The binder covers a patch of an alphaproteobacterial hydrolase where leucines, alanines and prolines lie among charged side chains, spread over helices and their adjoining loops. The structures and outcomes described here are all computed: rankings express the predicted quality of the interface, and no experiment supports them.

Target sequence: MLKALIFDMDGTLVHSDPVHLQAFVEVLGPEGVAVDEHVYRSTIIGRTNESIFATLLPDRTVDEHVAFADEKEAAFRRLALDLKPLDGLLDLLDWAKERGIKVALVTNAPRLNAEHMLDVLSLREHFPVQITIDQVARGKPDPLPYLAALERLGVRADEAVAFEDSPSGMKAAKAASLFSFGVLTGLTAQEMRDVGADATIEDFHAPVLWDELNRRAAG

Starting minibinder, 66 residues long: SAEEEFYAELREIYKDSPERRRYLALLRRATAGLSSEERLASFDRVAEANPDLAELGRLARRYFGR

Co-folded model of the target and the binder:
Amino acid sequence: MLKALIFDMDGTLVHSDPVHLQAFVEVLGPEGVAVDEHVYRSTIIGRTNESIFATLLPDRTVDEHVAFADEKEAAFRRLALDLKPLDGLLDLLDWAKERGIKVALVTNAPRLNAEHMLDVLSLREHFPVQITIDQVARGKPDPLPYLAALERLGVRADEAVAFEDSPSGMKAAKAASLFSFGVLTGLTAQEMRDVGADATIEDFHAPVLWDELNRRAAG
Amino acid sequence: SAEEEFYAELREIYKDSPERRRYLALLRRATAGLSSEERLASFDRVAEANPDLAELGRLARRYFGR
Repeated sequence: MLKALIFDMDGTLVHSDPVHLQAFVEVLGPEGVAVDEHVYRSTIIGRTNESIFATLLPDRTVDEHVAFADEKEAAFRRLALDLKPLDGLLDLLDWAKERGIKVALVTNAPRLNAEHMLDVLSLREHFPVQITIDQVARGKPDPLPYLAALERLGVRADEAVAFEDSPSGMKAAKAASLFSFGVLTGLTAQEMRDVGADATIEDFHAPVLWDELNRRAAG
Repeated sequence: SAEEEFYAELREIYKDSPERRRYLALLRRATAGLSSEERLASFDRVAEANPDLAELGRLARRYFGR
């Protein structure tokens, strides 16, 4: 019955939002754009670099937005050196492996940053299927990244569950018809439910997670 | 079946957009086996996020929303 787990990266595998905030501060500060937690939450979290820079630097060309995005992602890689997986993630990945349940990563991050983060977390081999922003025509909140992941895994939406921490990611997963856990690293349980989360968890030890997974795996 | 008629009509509506036909093929595969209610909810979300797929929502309501 349950055949796959599909994970967002930032805010879901790892609490990386503070590192992203710092990378944006480095890149946008010289441009006179102040980025604080409020701007991060309202304008940045879970969105594509294309959308973010179009909003924050509206007077720059598309080529300039690409250059700023590259600079920001390089800054992120320099800053993201000492991060740990969210609690319980390793146990969940082991549980899935023992049962032959497939695992995929779906992220609005570029491939280099996804690979860097998986290396920092020592999880590269756990995610043989990775859908990154540079592999799809449209990122979250479009369901396309999740649809691509389901195709690569060879499973239907009713045979998988997703994990997301952001409004754009949750909207993408729900539009792909995935049962989706809201991971509460940045948003409240009510906020995640409002954008469609079927359940919410603080980390991967949550009893509601294990009740649901065991039900789906037994079925 | 209603589902087959739904997708046939969608293919006709979007016949001049290979990108949209590819997208809709992925969506069909991912949602195979869902109930009519579950499909309608998913397709409404897709149409709301994608103005150029507005006919997806309209047809979904017609075929699955009654």

At the start, binder helix 2 lies across the target's D142, L144, L147 and E151, while helix 3 meets its K174, A175 and S177. Every mutation is in the binder, and residues numbered above 66 belong to the target. Each round modifies the best design so far and is judged against it.

## Round 1: A30->E

A30->E, at the end of helix 2, ranks far worse than the starting design. The alanine's backbone hydrogen-bonds to that of target A157, whereas the mutant cannot be placed reliably on the target. Such a close approach of main chains probably leaves little room for a long, charged side chain.

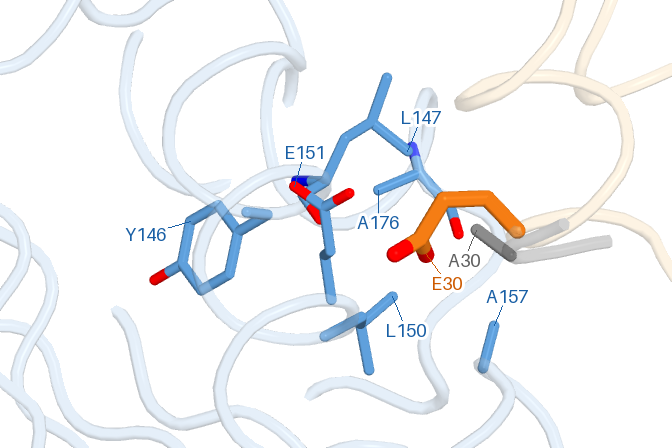
A30->E overlaid on the earlier pose, with the old side chain gray, the new one orange, and target residues including L147, L150 and A157 blue. Here and below, any dashes link polar atoms that lie close in one sampled model; the text counts only contacts that most of the models share.

## Round 2: S42->T

In helix 3, S42->T comes out far behind in the prediction. Serine hydrogen-bonds to target S177 and the backbone of A175. Threonine also offers a hydroxyl, yet no convincing complex forms, suggesting that its extra methyl group is hard to accommodate.

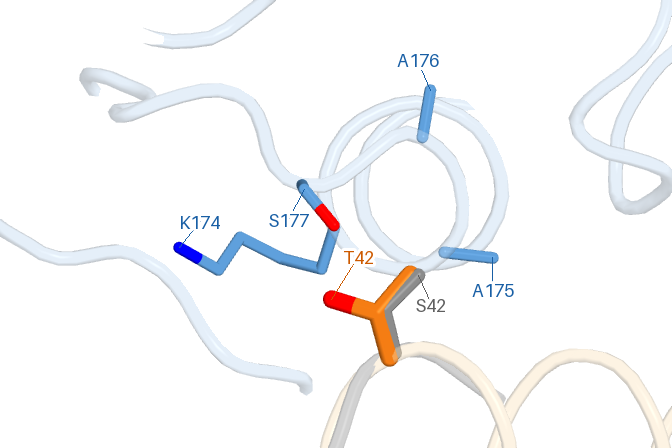
S42->T superimposed on the earlier pose beside target A175 and S177.

## Round 3: Y23->H

Y23->H, in helix 2, ranks far worse. Tyrosine rests against target R138, D142 and L144 and hydrogen-bonds to D142. With histidine, the binder's position becomes uncertain; the smaller ring may be unable to supply both that packing and that reach.

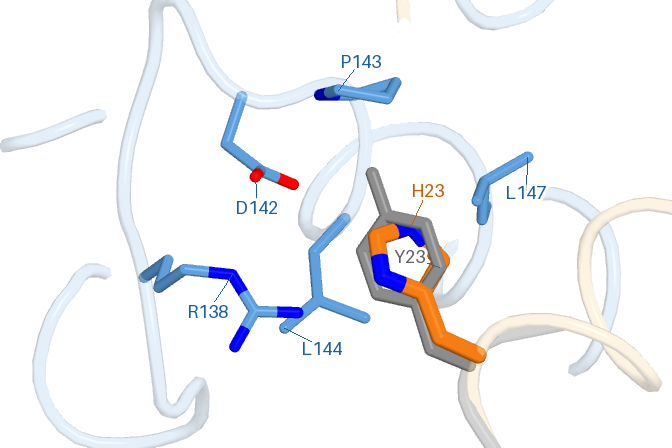
Y23->H laid onto the earlier pose near target R138, D142 and L144.

## Round 4: R29->Y

The helix 2 mutation R29->Y comes out behind in the prediction. Arginine lies against target E151 and forms a salt bridge with it. The tyrosine variant has no dependable pose, plausibly because a neutral ring cannot replace the charge pairing.

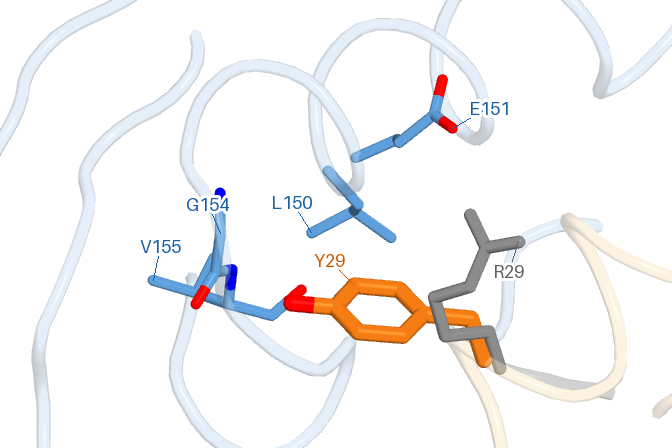
R29->Y with target L150, E151, G154 and V155.

## Round 5: A32->Y

With A32->Y, in the loop after helix 2, the design ranks far worse. Alanine makes a backbone hydrogen bond to target R156, and the mutant finds no clear seat on the target. Although tyrosine has the same backbone atoms, its bulk may disturb how the loop presents them.

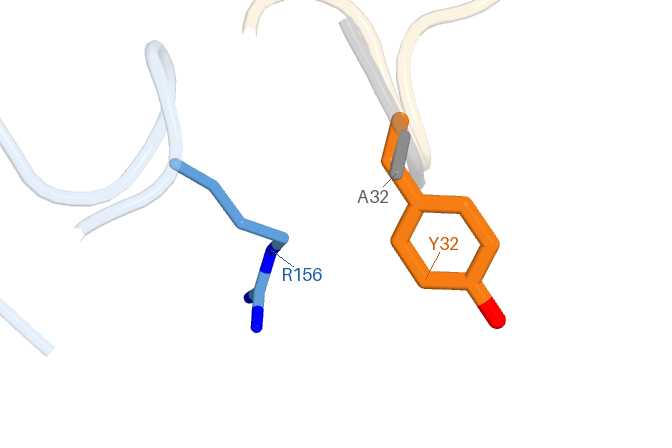
A32->Y beside target R156.

## Round 6: L26->H

L26->H, in helix 2, falls far behind in the prediction. Leucine leans on target E151, while the histidine variant cannot be docked with confidence. Even glutamate has a hydrocarbon stem, which a nonpolar side chain may cover better than a polar ring does.

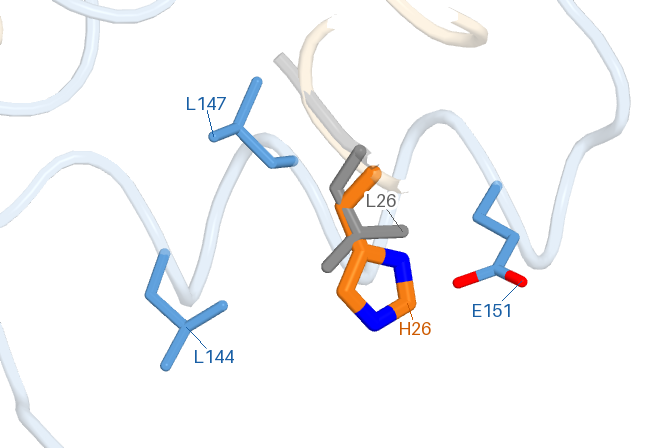
L26->H near target L144, L147 and E151.

## Round 7: R45->D

R45->D, in helix 3, ranks worse. Arginine lies along target K174 and A175, and aspartate leaves the complex poorly defined. An acid might seem a natural partner for lysine, but the original contact is packing, which short aspartate probably cannot reproduce. The starting design remains the best design so far.

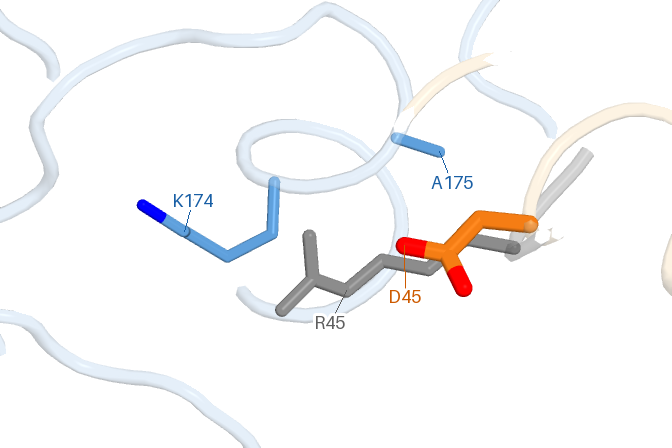
R45->D opposite target K174 and A175.

## Round 8: R29->K and A49->V

R29->K in helix 2 and A49->V in helix 3 together come out ahead in the prediction. Lysine preserves the salt bridge to target E151, though without arginine's packing. Valine reaches target P141, where alanine had no lasting contact. Elsewhere, binder D52 gains a salt bridge to target R138, and Y23 stops resting on that arginine.

Added nonpolar contact with the charge pair intact is a plausible explanation, but neither mutation is tested alone. Both are carried forward.

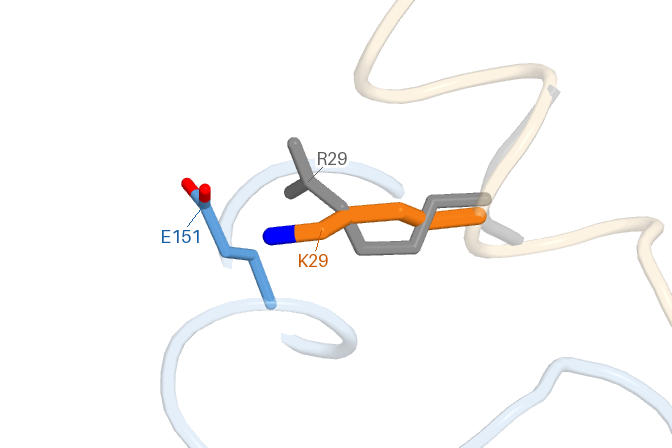
R29->K beside target E151.

## Round 9: E19->K, Y23->F and R45->L

Combining E19->K and Y23->F in helix 2 with R45->L in helix 3 ranks far worse. The salt bridge from E19 to target R138 gives way to neighboring positive charges. F23 contacts target P143, L144 and L147 but lacks the hydroxyl that bonded to D142. L45 retains the packing on K174 and A175, and binder L26 gains contact with L147. The polar losses probably outweigh any added packing, although their separate costs are unknown.

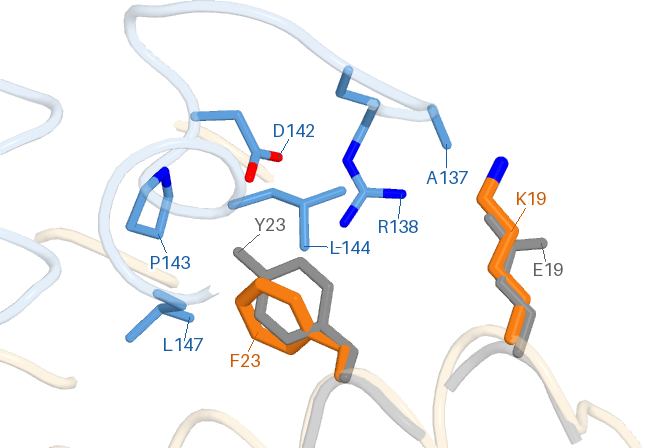
Y23->F and E19->K with target R138, D142, L144 and L147.

## Round 10: E19->F, R22->V and L34->V

E19->F and R22->V in helix 2, with L34->V in the following loop, come out far behind in the prediction. Beforehand, E19 and R22 form salt bridges with target R138 and E151 respectively, while L34 only grazes D158 and S177. Afterward no trustworthy pose emerges. Removing both charged partners may be responsible, but the loop mutation could contribute.

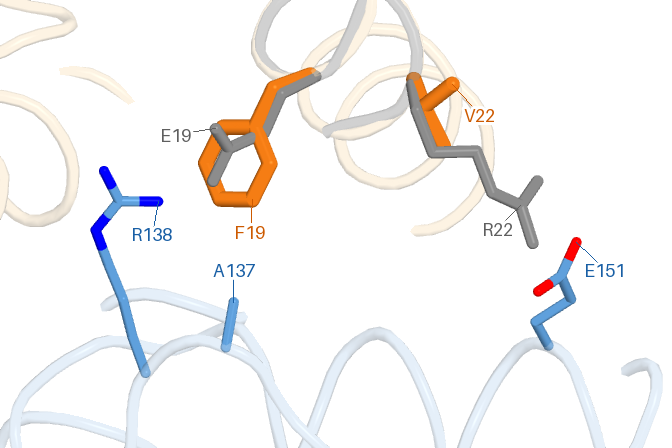
E19->F and R22->V overlaid on the earlier pose near target A137, R138 and E151.

## Round 11: E38->R

E38->R, in helix 3, ranks far better. Glutamate has no persistent target contact, and arginine merely brushes D158 and S177. Meanwhile, binder V49 gains a backbone hydrogen bond to target R138, and D52 loses its salt bridge there.

These contacts scarcely explain so large a gain. Replacing a negative charge with a positive one near target D158 may help, since charges interact without touching. R38 joins K29 and V49 in the best design so far.

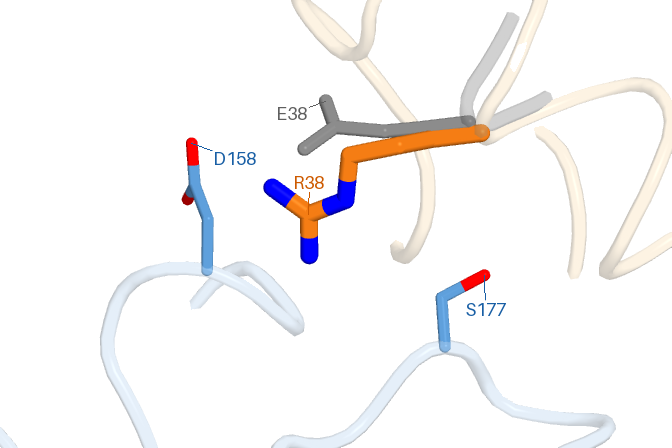
E38->R near target D158 and S177.

## Round 12: E19->M, R45->L and V49->F

With E19->M in helix 2 and R45->L and V49->F in helix 3, the design ranks worse. E19 by now only skims target A137, and methionine makes no regular contact. L45 keeps arginine's packing partners. F49 spreads across target P141, K171 and A175, but its backbone bond to R138 is gone, and binder V46 loses contact with A175. The large ring may be displacing helix 3, though its effect is not isolated.

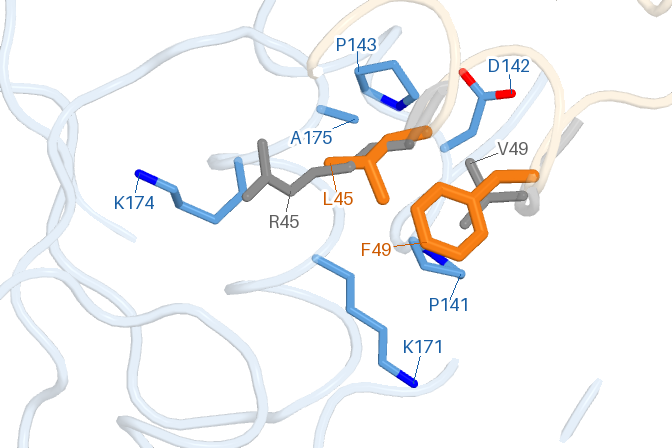
V49->F and R45->L with target P141, K171, K174 and A175.

## Round 13: L34->R, S42->V and P51->Y

The loop mutations L34->R and P51->Y, together with S42->V in helix 3, land far behind in the prediction. In the best design so far, L34 rests on target D158 and P51 lightly touches R138; the variant has no reliable placement. Valine cannot make serine's side-chain hydrogen bonds to A175 and S177, a likely cost, although either loop change may also matter.

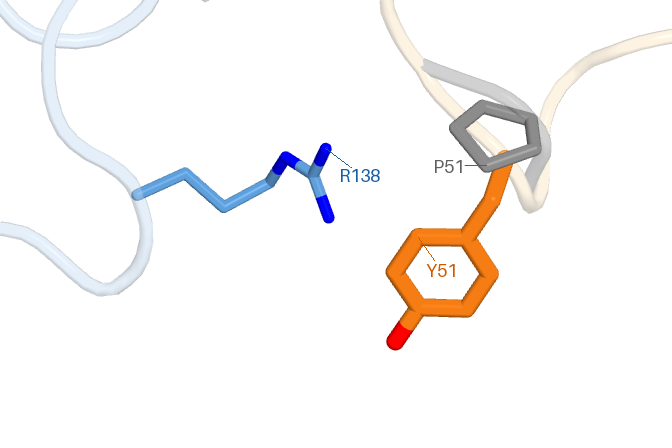
P51->Y superimposed on the earlier pose beside target R138.

## Round 14: Y23->W, S42->R and N50->G

Y23->W in helix 2, S42->R in helix 3 and N50->G in the next loop rank far worse as a set. Y23 and N50 both hydrogen-bond to target D142, N50 also lies against R138, and S42 bonds to A175 and S177. The mutant's pose is unresolved, perhaps because larger side chains replace the hydroxyl-bearing ones while glycine removes the amide altogether.

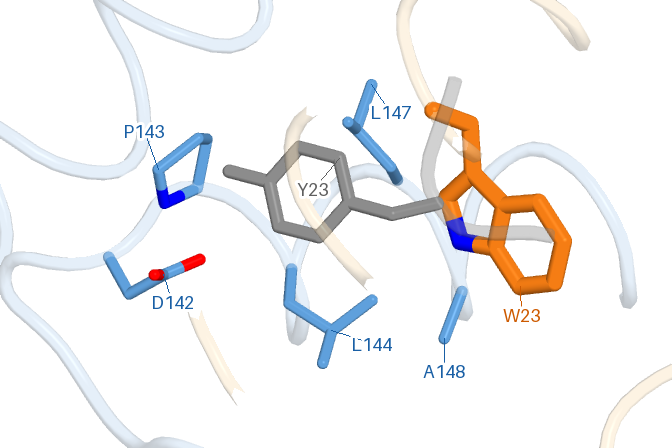
Y23->W among target D142, P143, L144 and L147.

## Round 15: R45->L, E55->D and L59->V

R45->L in helix 3, with E55->D and L59->V in helix 4, ranks better. Leucine covers target K174 and A175 as arginine did, and binder R38 gains a hydrogen bond to the backbone of S177. Neither helix 4 position steadily contacts the target before or after.

Leucine may offer packing without a like charge beside K174. However, it also appears in the losing combinations of rounds 9 and 12 and is never tested alone, so the credit belongs to the set. All three mutations are carried forward.

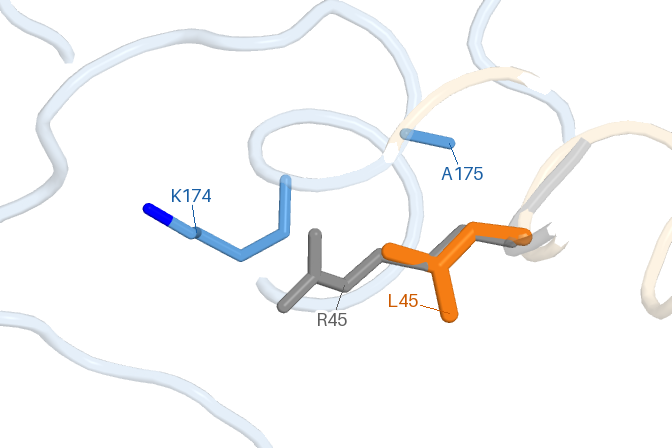
R45->L against target K174 and A175.

## Round 16: P18->D, S42->T and L45->Q

P18->D in helix 2, plus S42->T and L45->Q in helix 3, comes out far behind in the prediction. Position 18 has no steady partner either way, and Q45 still meets target K174 and A175. T42 keeps the hydrogen bond to S177 but loses the one to the A175 backbone. Binder L34 also parts from D158 and V49 from P141, and R38 loses its bond to S177. Together with round 2, this suggests that threonine unsettles helix 3, though the other mutations may share the cost.

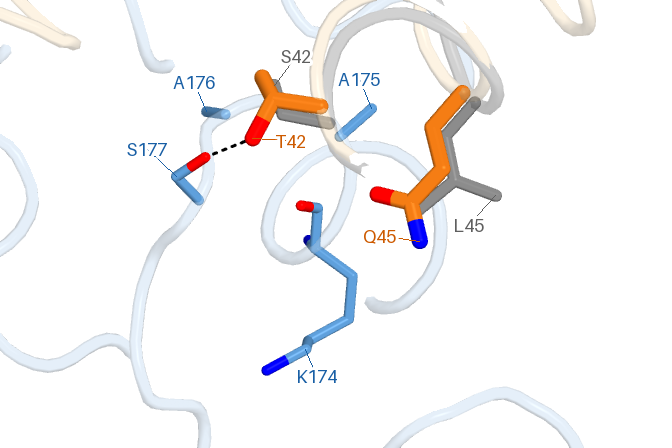
S42->T and L45->Q with target K174, A175, A176 and S177.

## What the predictions favor

The best design overall comes from round 15 and ranks far better than the start, with a confidently predicted interface. It carries R29->K, E38->R, R45->L, A49->V, E55->D and L59->V.

Final sequence: SAEEEFYAELREIYKDSPERRRYLALLRKATAGLSSERRLASFDLVAEVNPDLADLGRVARRYFGR

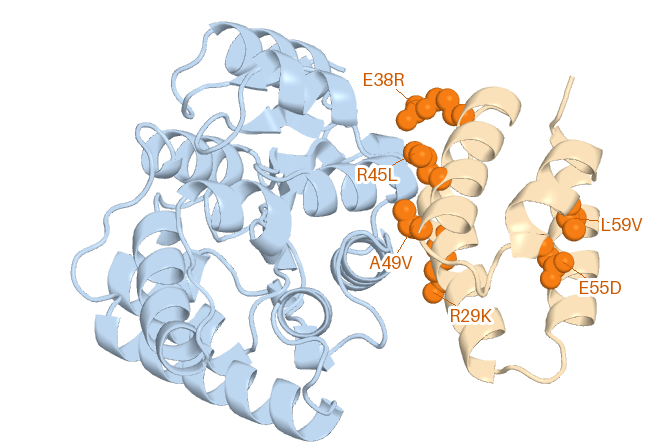
The final complex, with the target pale blue, the binder pale orange and the side chains that differ from the start as orange spheres.

On binder helix 2, the predictions favor tyrosine at 23, which covers target L144 and L147 while hydrogen-bonding to D142 alongside N50. Leucines at 26 and 27 rest on L147, and a positive side chain at 29 pairs with E151. Alanines at 30 and 32 suit the backbone bonds to target A157 and R156, and L34 lies against D158.

On helix 3, they favor arginine at 38 near target D158 and S177, and serine at 42 bonded to A175 and S177. Moderate nonpolar side chains at 45, 46 and 49 cover K174, A175 and P141, although support for L45 and V49 comes only from combinations, and V46 is never varied.

The clearest changes to avoid, as modelled, are large side chains at 30 or 32, branching at 42, histidine at 23 or 26, a neutral ring at 29 and aspartate at 45. Less certainly, the combinations argue against removing the Y23 hydroxyl, putting an aromatic ring at 49, or placing a positive charge at 19 beside target R138.